# Fitting an antibody to UPF0235 protein A2544_00525

The surface this antibody covers is a patch of beta strands and flanking loops, where lysines and arginine mingle with aromatic side chains. It belongs to UPF0235 protein A2544_00525, from the bacterial candidate phyla.

Target sequence: MKVFVKAKPNAKENKIIPPPLRLVPENEEWYTVSVKEPPIESRANEAITKLLAEHFKVSRSQVRLISGATSKRKVFEIRK

Starting antibody Fv: VH: EVTLKESGPALVKPTQTLTLTCTFSGFSLSTDGTEDGWIRQPPGKALEWLANIEDDGGKYYNPSLKNRLTISKDTSKNQVVLTMTNMDPVDTATYYCAREGIIFGFVWGQGTMVTVSS VL: DIQMTQSPSSLSASVGDRVTITCLASEDIEKILAWYQQKPGKAPKLLIYAADILASGVPSRFSGSGSGTDYTLTISSLQPEDFATYYCQQDKNDPFTFGGGTKVEIK

Co-folded model of the target and the binder:
């Protein structure tokens, strides 16, 4: 399953906002993920991976960043 | 259905300030995870991104125009506003309101033609 | 800023032809690229996002490919309604930037 993420680093709280229902096709899931970590190298990406793993109730090894390592617009793969 | 509609003057004189308003219908501007902005296209030329404003109020501007642009939103009116100072004939273009965050990529309004001349 | 170089600037083709349009980014954009179709007097319409994902309601004759800096839009069998100008756009970082466009004319 592919998950599209808009990252917001340096946020006041860690937060996942799921996509607005009924505005997008079922297979085009866009999440906004806020993390306290700065946008420095892998810190924000690791925090996002942790939050996605918790949200989807999977292990961190089941969550893989596949695109957008240096971008606020990222694609993750979730293996359930 | 979600729609975006641009409004503002069709004609502006050189040195004047342009104010454009984008009105959204079919959903609220308080929808988390989205951002709204402006893109322009001079006649027969390529598209140029101008500015975006995020759901939390974060603002991003094209650096080449940053000193001339101000973007804001009024959630009570469901509107996003762009102000561009010191207009010049080279700024003659169709100005589009656009939304991102539903998918990767922009969803566009119909556009409004702005002509800058004496 | 990320520069987008699009080629060709124009082309003419017959109905049924396979058409290929290329877009080069000045740095790695990690497949965070969109393709738009624009008909005269109309707003751009999203065709492809994330380099290779077809937008809803777009005919399957359109496809996208590429990675890193090199990206391609393909129309497998050109139709009369495909007369338009096509733009690529990197969506990785602001300022978001567009290619110069490719005007497709049908003979």
């Amino acid at each position: 399953m592919k998950v599209f993420v808009k990252a917001k680093p340096n946020a006041k709280e860690n937060k996942i906002i799921p996509p607005p229902l009924r505005l997008v096709p079922e297979n085009e899931e866009w999440y906004t993920v806020s993390v306290k970590e700065p946008p420095i190298e892998s810190r924000a990406n690791e925090a996002i991976t942790k939050l996605l793993a918790e949200h989807f109730k999977v292990s961190r090894s089941q969550v893989r960043l596949i695109s957008g390592a240096t971008s606020k617009r990222k694609v993750f793969e979730i293996r359930k | 259905e979600v729609t975006l509609k641009e409004s503002g003057p069709a004609l502006v004189k050189p040195t004047q300030t342009l104010t454009l308003t984008c009105t959204f219908s079919g959903f609220s501007l308080s929808t988390d995870g989205t951002e709204d902005g402006w893109i322009r296209q001079p006649p027969g030329k390529a598209l140029e991104w101008l500015a975006n404003i995020e759901d939390d109020g974060g603002k991003y501007y094209n650096p080449s125009l940053k000193n001339r642009l101000t973007i804001s939103k009024d959630t009570s009116k469901n509107q996003v506003v762009l102000t561009m100072t010191n207009m010049d004939p080279v700024d003659t273009a169709t100005y589009y309101c656009a939304r991102e965050g539903i998918i990767f990529g922009f969803v566009w309004g119909q556009g409004t033609m702005v002509t800058v001349s004496s | 800023d990320i520069q987008m170089t699009q080629s060709p600037s124009s082309l003419s083709a017959s109905v049924g032809d396979r058409v290929t349009i290329t877009c080069l980014a000045s740095e790695d954009i990690e497949k965070i690229l969109a393709w738009y179709q624009q008909k005269p007097g109309k707003a751009p319409k999203l065709l492809i996002y994330a380099a290779d994902i077809l937008a809803s309601g777009v005919p399957s004759r359109f496809s996208g490919s590429g990675s890193g800096t090199d990206y391609t839009l393909t129309i497998s069998s050109l139709q009369p309604e495909d007369f338009a100008t096509y733009y690529c756009q990197q969506d990785k970082n602001d300022p978001f930037t567009f290619g110069g466009g490719t005007k497709v004319e049908i003979k």

All structures and outcomes here are computed predictions, so real binding may differ. Antibody residues carry H: or L: for the heavy or light chain, target residues have no prefix, and numbering is sequential along each chain. Each step modifies the baseline, the best design so far.

## H:p.Thr31Met/H:p.Tyr60His/L:p.Ser56Val

H:Thr31 in CDR-H1 rests against Pro20, while H:Tyr60 in CDR-H2 grazes Lys72 and L:Ser56 in CDR-L2 grazes Pro25. Is replacing them a good idea or a bad one?

Neither, really: predicted binding holds steady, and the baseline stays. Methionine keeps Pro20, histidine makes no lasting contact, and valine settles against Pro25. These peripheral contacts seem to matter little.

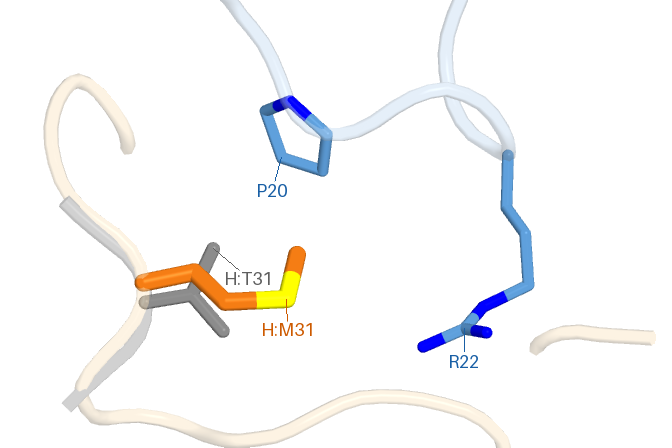
H:p.Thr31Met beside Pro20 and Arg22, with the old side chain gray, the new one orange and target residues blue. Only one of the repeated predictions is pictured each time, with dashes for its possible hydrogen bonds; only those that persist from model to model count as bonds in the text.

## L:p.Ser56Leu

Would you expect leucine to help where L:Ser56 only brushes Pro25?

No, modelled engagement seems unaffected, so serine stays. Leucine finds no stable partner, suggesting that its extra hydrophobic surface goes unused.

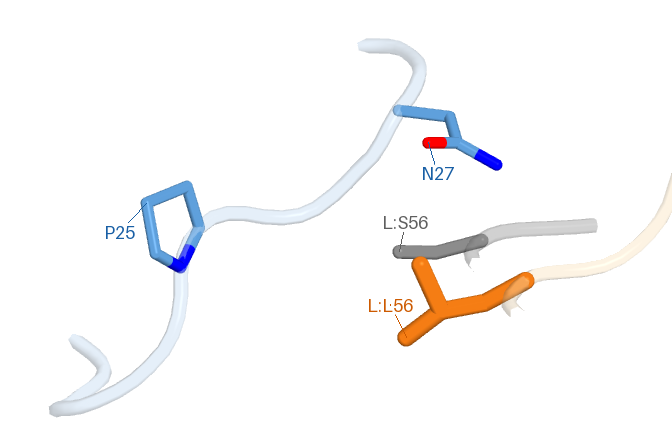
L:p.Ser56Leu with Pro25 and Asn27.

## H:p.Phe104Met

H:Phe104 in CDR-H3 nestles among Phe4, Trp30, Arg73, Lys74 and Val75. How does methionine compare?

It probably outperforms phenylalanine, and it joins the baseline. The antibody shifts, placing H:Met104 against Phe4, Glu26 and Glu28, while H:Glu54 trades its salt bridge with Lys72 for one with Lys6. A flexible hydrophobic chain may let the loops settle in a way the rigid ring does not.

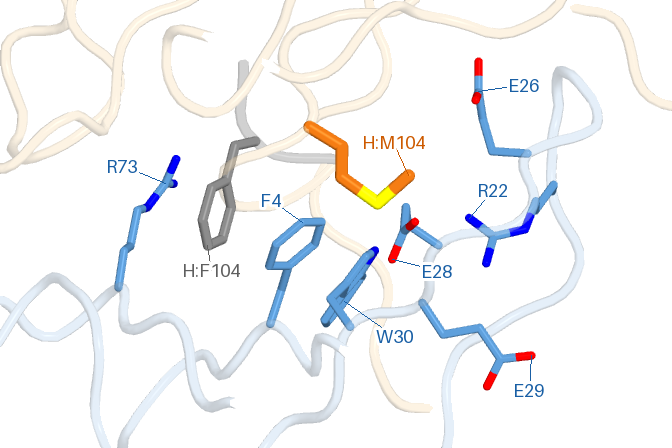
H:p.Phe104Met with Phe4, Glu26, Glu28, Trp30 and Arg73.

## L:p.Glu30Ser/L:p.Asp52Asn/L:p.Ser56Asp

L:Glu30 in CDR-L1 hydrogen-bonds along the stretch from Ser67 to Thr70. L:Asp52 has no regular partner, and L:Ser56 now makes a backbone hydrogen bond to Glu26. Should you prioritize this variant?

No, predicted binding falls. The pose moves, L:Ser30 lies against Val75, and neither CDR-L2 replacement holds the target. Losing the glutamate's hydrogen bonds is a plausible cause, though it is not tested alone.

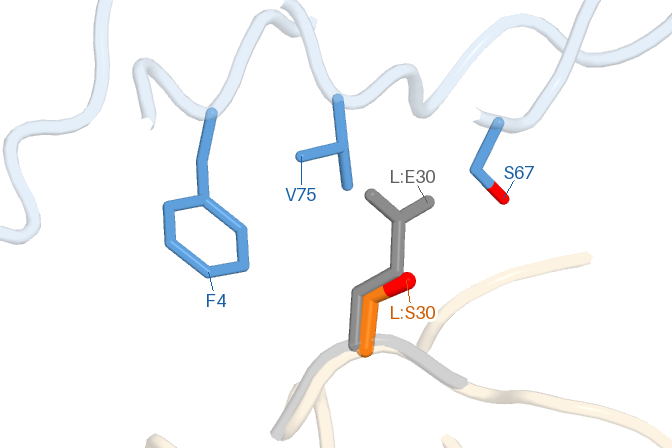
L:p.Glu30Ser with Phe4, Ser67 and Val75, the old binder overlaid on the new pose.

## H:p.Glu54Asp/H:p.Ile102Val/L:p.Asp91Glu

H:Glu54 pairs with Lys6, H:Ile102 contacts Lys6, Trp30 and Arg73, and L:Asp91 in CDR-L3 pairs with Arg73. Is resizing them good or bad for binding?

Neither, by prediction, so the baseline stands. Valine preserves the isoleucine's contacts, but both acids lose their salt bridges, which may therefore be dispensable.

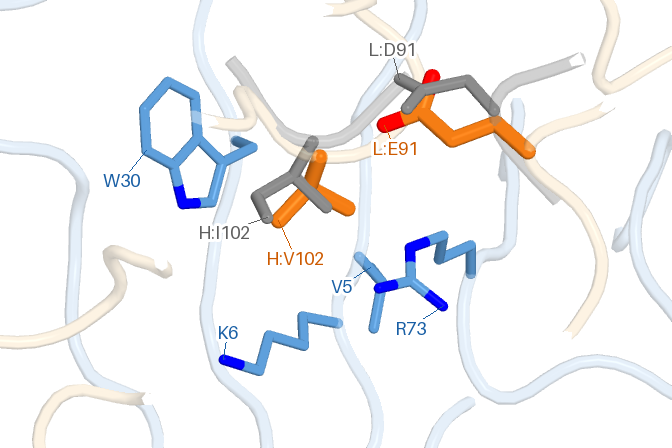
H:p.Ile102Val/L:p.Asp91Glu with Lys6, Trp30 and Arg73.

## L:p.Ile53Asp

L:Ile53 in CDR-L2 skims Lys2 and Phe4. Would an acid help here?

No, predicted engagement is about the same, and the substitution is set aside. Aspartate forms a salt bridge with Lys2, but L:Asp91 loses its backbone hydrogen bond to Arg73, perhaps cancelling the gain.

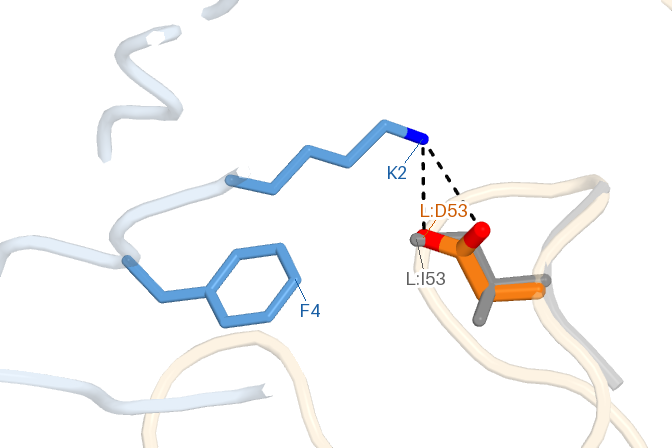
L:p.Ile53Asp with Lys2 and Phe4.

## H:p.Gly101Leu/H:p.Ile102Asp/H:p.Met104Leu

In CDR-H3, H:Gly101 makes a backbone hydrogen bond to Trp30, H:Ile102 touches Lys6, Trp30 and Arg73, and H:Met104 meets Phe4, Glu26 and Glu28. How does the rewritten loop compare?

It probably underperforms the baseline. No reliable pose emerges, so contacts cannot explain why. Replacing a compact, flexible glycine may distort the loop.

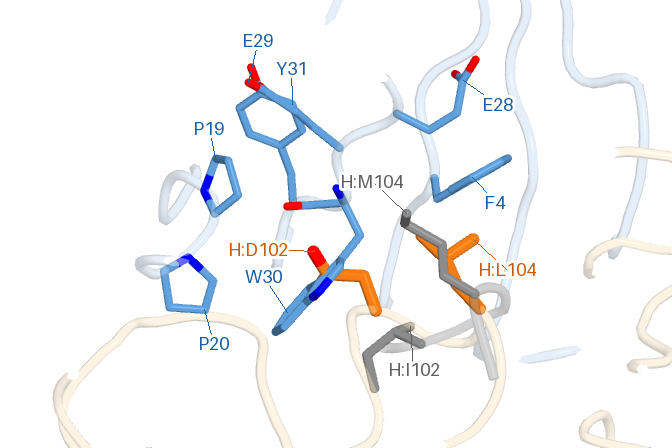
H:p.Ile102Asp/H:p.Met104Leu overlaid on the earlier pose, with Phe4, Pro20, Glu28 and Trp30.

## H:p.Thr34Ser

H:Thr34 in CDR-H1 leans on Pro20. Does serine deserve priority?

Not particularly: computed binding is unchanged, and threonine stays. The Pro20 contact disappears along with the methyl group, while H:Glu54 regains its salt bridge to Lys72, possibly an even trade.

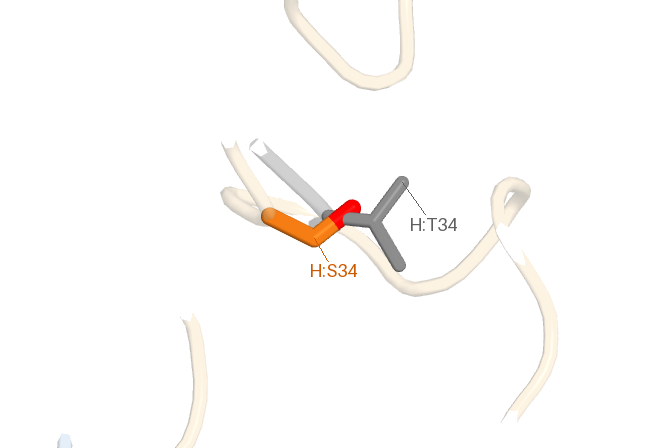
H:p.Thr34Ser, with the old binder overlaid on the new pose and no target residue near enough to draw.

## H:p.Gly101Leu/L:p.Lys92Asp/L:p.Phe96Leu

H:Gly101 and L:Lys92 make backbone hydrogen bonds to Trp30 and Ser71 respectively, and L:Phe96 lies against Arg73. Good idea or bad idea to change them?

Bad idea: predicted binding drops sharply. The pose is too uncertain to read, but H:Leu101 now appears in two setbacks, making it a suspect.

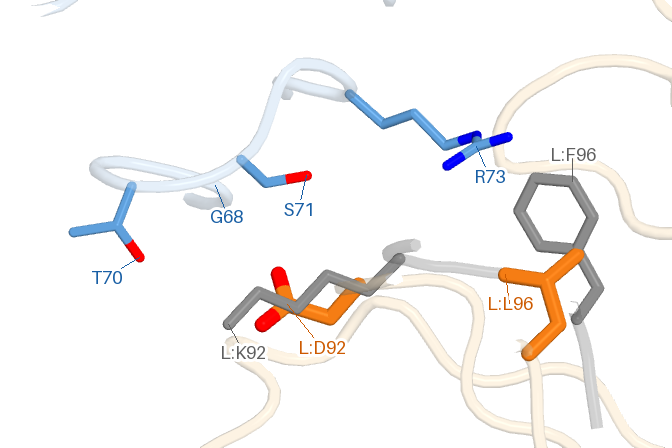
L:p.Lys92Asp/L:p.Phe96Leu with Thr70, Ser71 and Arg73.

## H:p.Asp32Pro/L:p.Asp91Phe/L:p.Phe96Leu

H:Asp32 lightly touches Ile17 and Pro20, while L:Asp91 and L:Phe96 both hold Arg73. Would these nonpolar replacements help?

No, modelled engagement seems unaffected, and the baseline remains. In a shifted pose, proline meets Ile17 and H:Gly33 gains backbone hydrogen bonds to Lys6 and Thr32. L:Phe91 keeps the backbone bond to Arg73 without the salt bridge, while L:Leu96 hardly reaches that arginine. Gains and losses may balance.

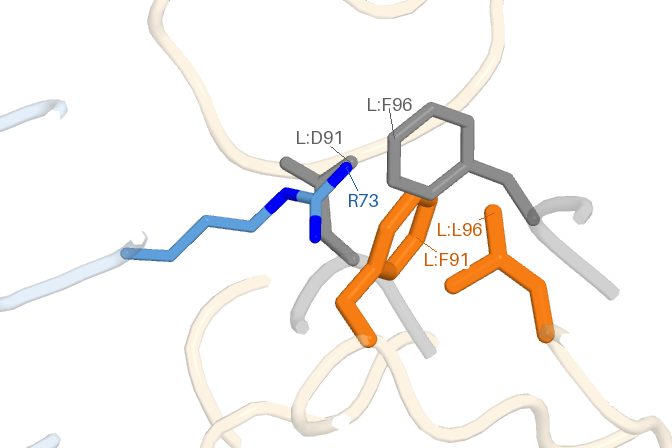
L:p.Asp91Phe/L:p.Phe96Leu beside Arg73.

## H:p.Asp56Trp

H:Asp56 in CDR-H2 forms a salt bridge with Lys8. How does tryptophan measure up?

It probably falls short of the baseline, and the antibody can no longer be placed with confidence. Lost charge pairing, added bulk or both could be responsible.

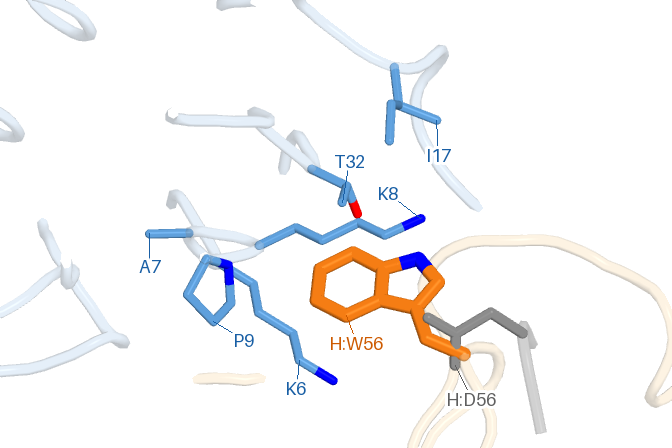
H:p.Asp56Trp with Lys6, Lys8, Pro9 and Ile17.

## H:p.Gly101Val/H:p.Ile102Asn/L:p.Phe96Leu

H:Gly101 bonds to Trp30, H:Ile102 sits against Lys6, Trp30 and Arg73, and L:Phe96 flanks Arg73. Is this variant worth prioritizing?

No, binding is expected to fall. The pose shifts, the backbone bond to Trp30 disappears, and asparagine and leucine make only glancing contacts. Again, the loop may need its glycine.

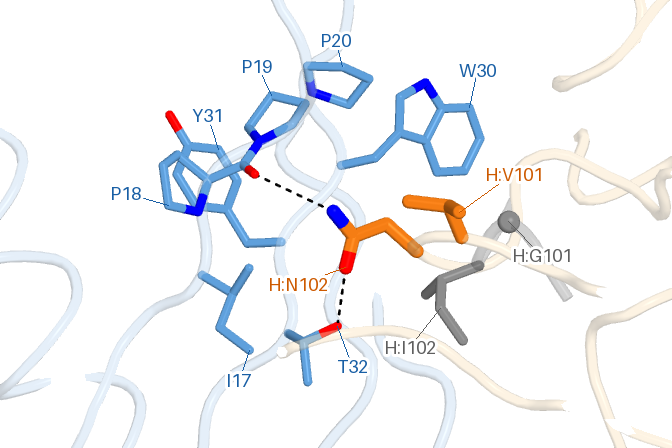
H:p.Gly101Val/H:p.Ile102Asn with Pro19, Pro20, Trp30 and Thr32, the old binder overlaid on the new pose.

## H:p.Gly33Met/H:p.Glu35Asp/L:p.Glu30Leu

H:Gly33 brushes Ile17, Pro20, Trp30 and Thr32. H:Glu35 pairs with Lys6 and Arg73, and L:Glu30 bonds along Ser67 to Thr70. Is this combination a good move or a bad one?

A bad one, with a large predicted drop and no dependable pose. Methionine may crowd the interface, aspartate may be too short, and leucine's side chain cannot hydrogen-bond, but these effects cannot be separated.

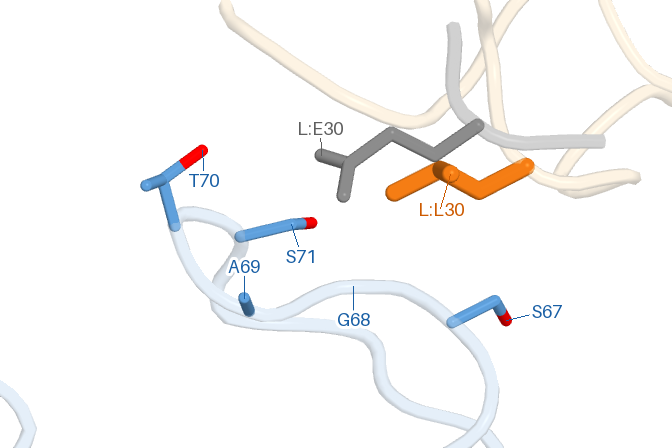
L:p.Glu30Leu beside Ser67 through Ser71.

## H:p.Asp32Pro/H:p.Ile103Val/L:p.Asp91Leu

H:Asp32 grazes Ile17 and Pro20, H:Ile103 contacts Phe4 and Arg73 through Val75, and L:Asp91 pairs with Arg73. Would you expect these substitutions to help?

Yes, they are predicted to help, and all three enter the baseline. The pose shifts, with proline on Ile17, valine on Glu28 and leucine keeping the backbone bond to Arg73. H:Gly33 bonds to Lys6 and Thr32, and H:Glu35 regains Lys72.

The earlier proline variant makes those same CDR-H1 gains without improving. The difference may lie in H:Val103, L:Leu91 or keeping L:Phe96.

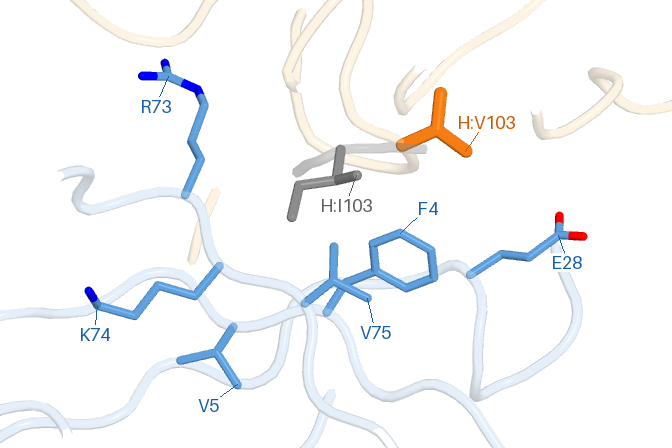
H:p.Ile103Val with Phe4, Glu28, Arg73, Lys74 and Val75.

## H:p.Glu35Gln/L:p.Ile32Gln/L:p.Phe96Tyr

H:Glu35 now forms salt bridges with Lys6, Lys72 and Arg73, while L:Ile32 and L:Phe96 press against Arg73. How do neutral, polar replacements compare?

They probably underperform the baseline by a wide margin. Both new light-chain residues hydrogen-bond to Arg73, but H:Gln35 only skims Lys6 and Arg73. The added bonds seem unable to make up for removing a negative charge from this basic cluster.

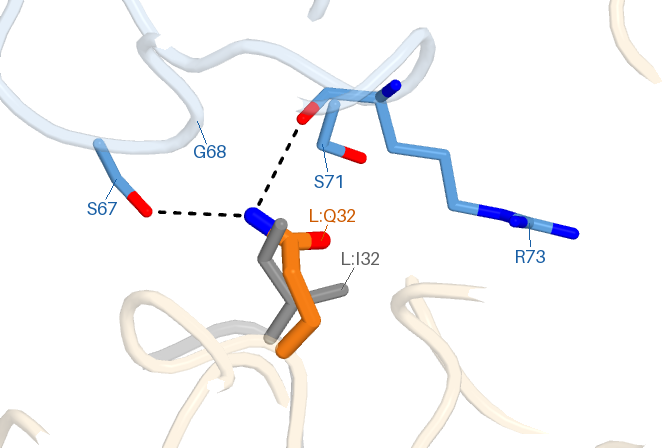
L:p.Ile32Gln with Ser67, Gly68, Ser71 and Arg73.

## H:p.Ile102Thr/L:p.Ile32Val/L:p.Ile53Asp

H:Ile102 now sits loosely by Val24 and Glu28 through Trp30. L:Ile32 touches Arg73, and L:Ile53 touches Phe4. Should you prioritize replacing these isoleucines?

Yes, predicted binding rises, and this becomes the baseline. Threonine fits against Asn27 and Glu29, valine retains Arg73, and aspartate pairs with Lys2. Since L:p.Ile53Asp alone is neutral on an earlier baseline, the gain may depend on its companions or the changed pose.

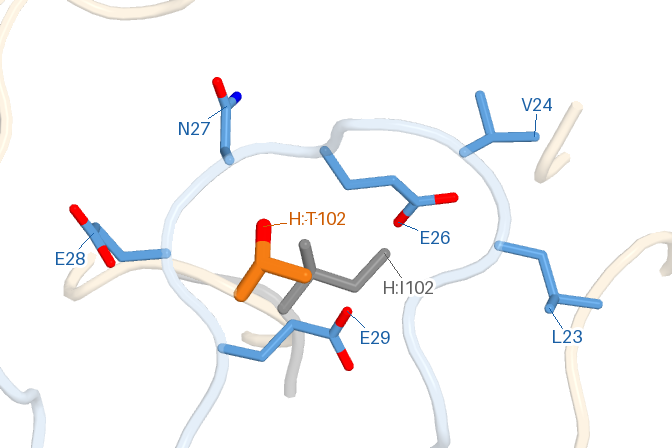
H:p.Ile102Thr with Val24, Asn27, Glu28 and Glu29.

## The resulting design

The best design overall: VH: EVTLKESGPALVKPTQTLTLTCTFSGFSLSTPGTEDGWIRQPPGKALEWLANIEDDGGKYYNPSLKNRLTISKDTSKNQVVLTMTNMDPVDTATYYCAREGTVMGFVWGQGTMVTVSS VL: DIQMTQSPSSLSASVGDRVTITCLASEDIEKVLAWYQQKPGKAPKLLIYAADDLASGVPSRFSGSGSGTDYTLTISSLQPEDFATYYCQQLKNDPFTFGGGTKVEIK

It carries H:p.Asp32Pro/H:p.Ile102Thr/H:p.Ile103Val/H:p.Phe104Met and L:p.Ile32Val/L:p.Ile53Asp/L:p.Asp91Leu. It is predicted to be far better than the start, though confidence in its interface is moderate.

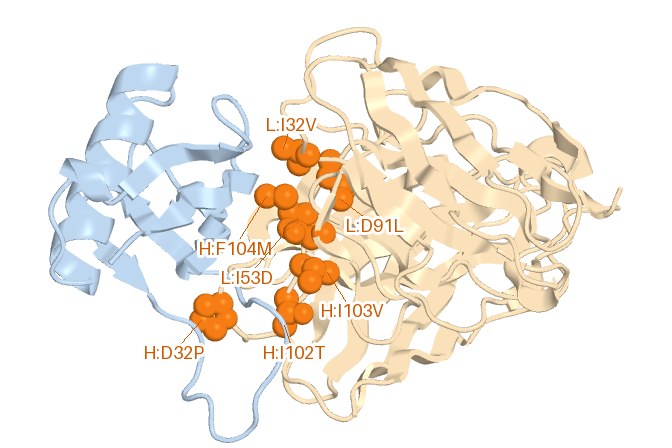
The whole complex, with the target pale blue, the binder pale orange and side chains that differ from the start as orange spheres.

## What this target wants

The predictions favor acids facing the target's basic residues. H:Glu35 meets Lys6, Lys72 and Arg73, supported by H:Glu54 and H:Glu100, while H:Asp56 pairs with Lys8 and L:Asp53 with Lys2. Not every salt bridge is needed: L:Leu91 holds Arg73 through a backbone bond, alongside nonpolar L:Val32 and L:Phe96.

They also favor flexible, hydrophobic H:Met104, the only improvement isolated by a single substitution, which ends up among Phe4, Trp30 and Arg73 through Val75. H:Gly101 supplies a backbone bond to Trp30, and L:Glu30 hydrogen-bonds along Gly68 to Thr70. Compact H:Pro32, H:Thr102 and H:Val103 are favored only as parts of combinations.

The predictions argue against tryptophan in place of H:Asp56. They also discourage enlarging H:Gly101, shortening or neutralizing H:Glu35, and replacing L:Glu30: every such variant fares worse, though always in company with other substitutions.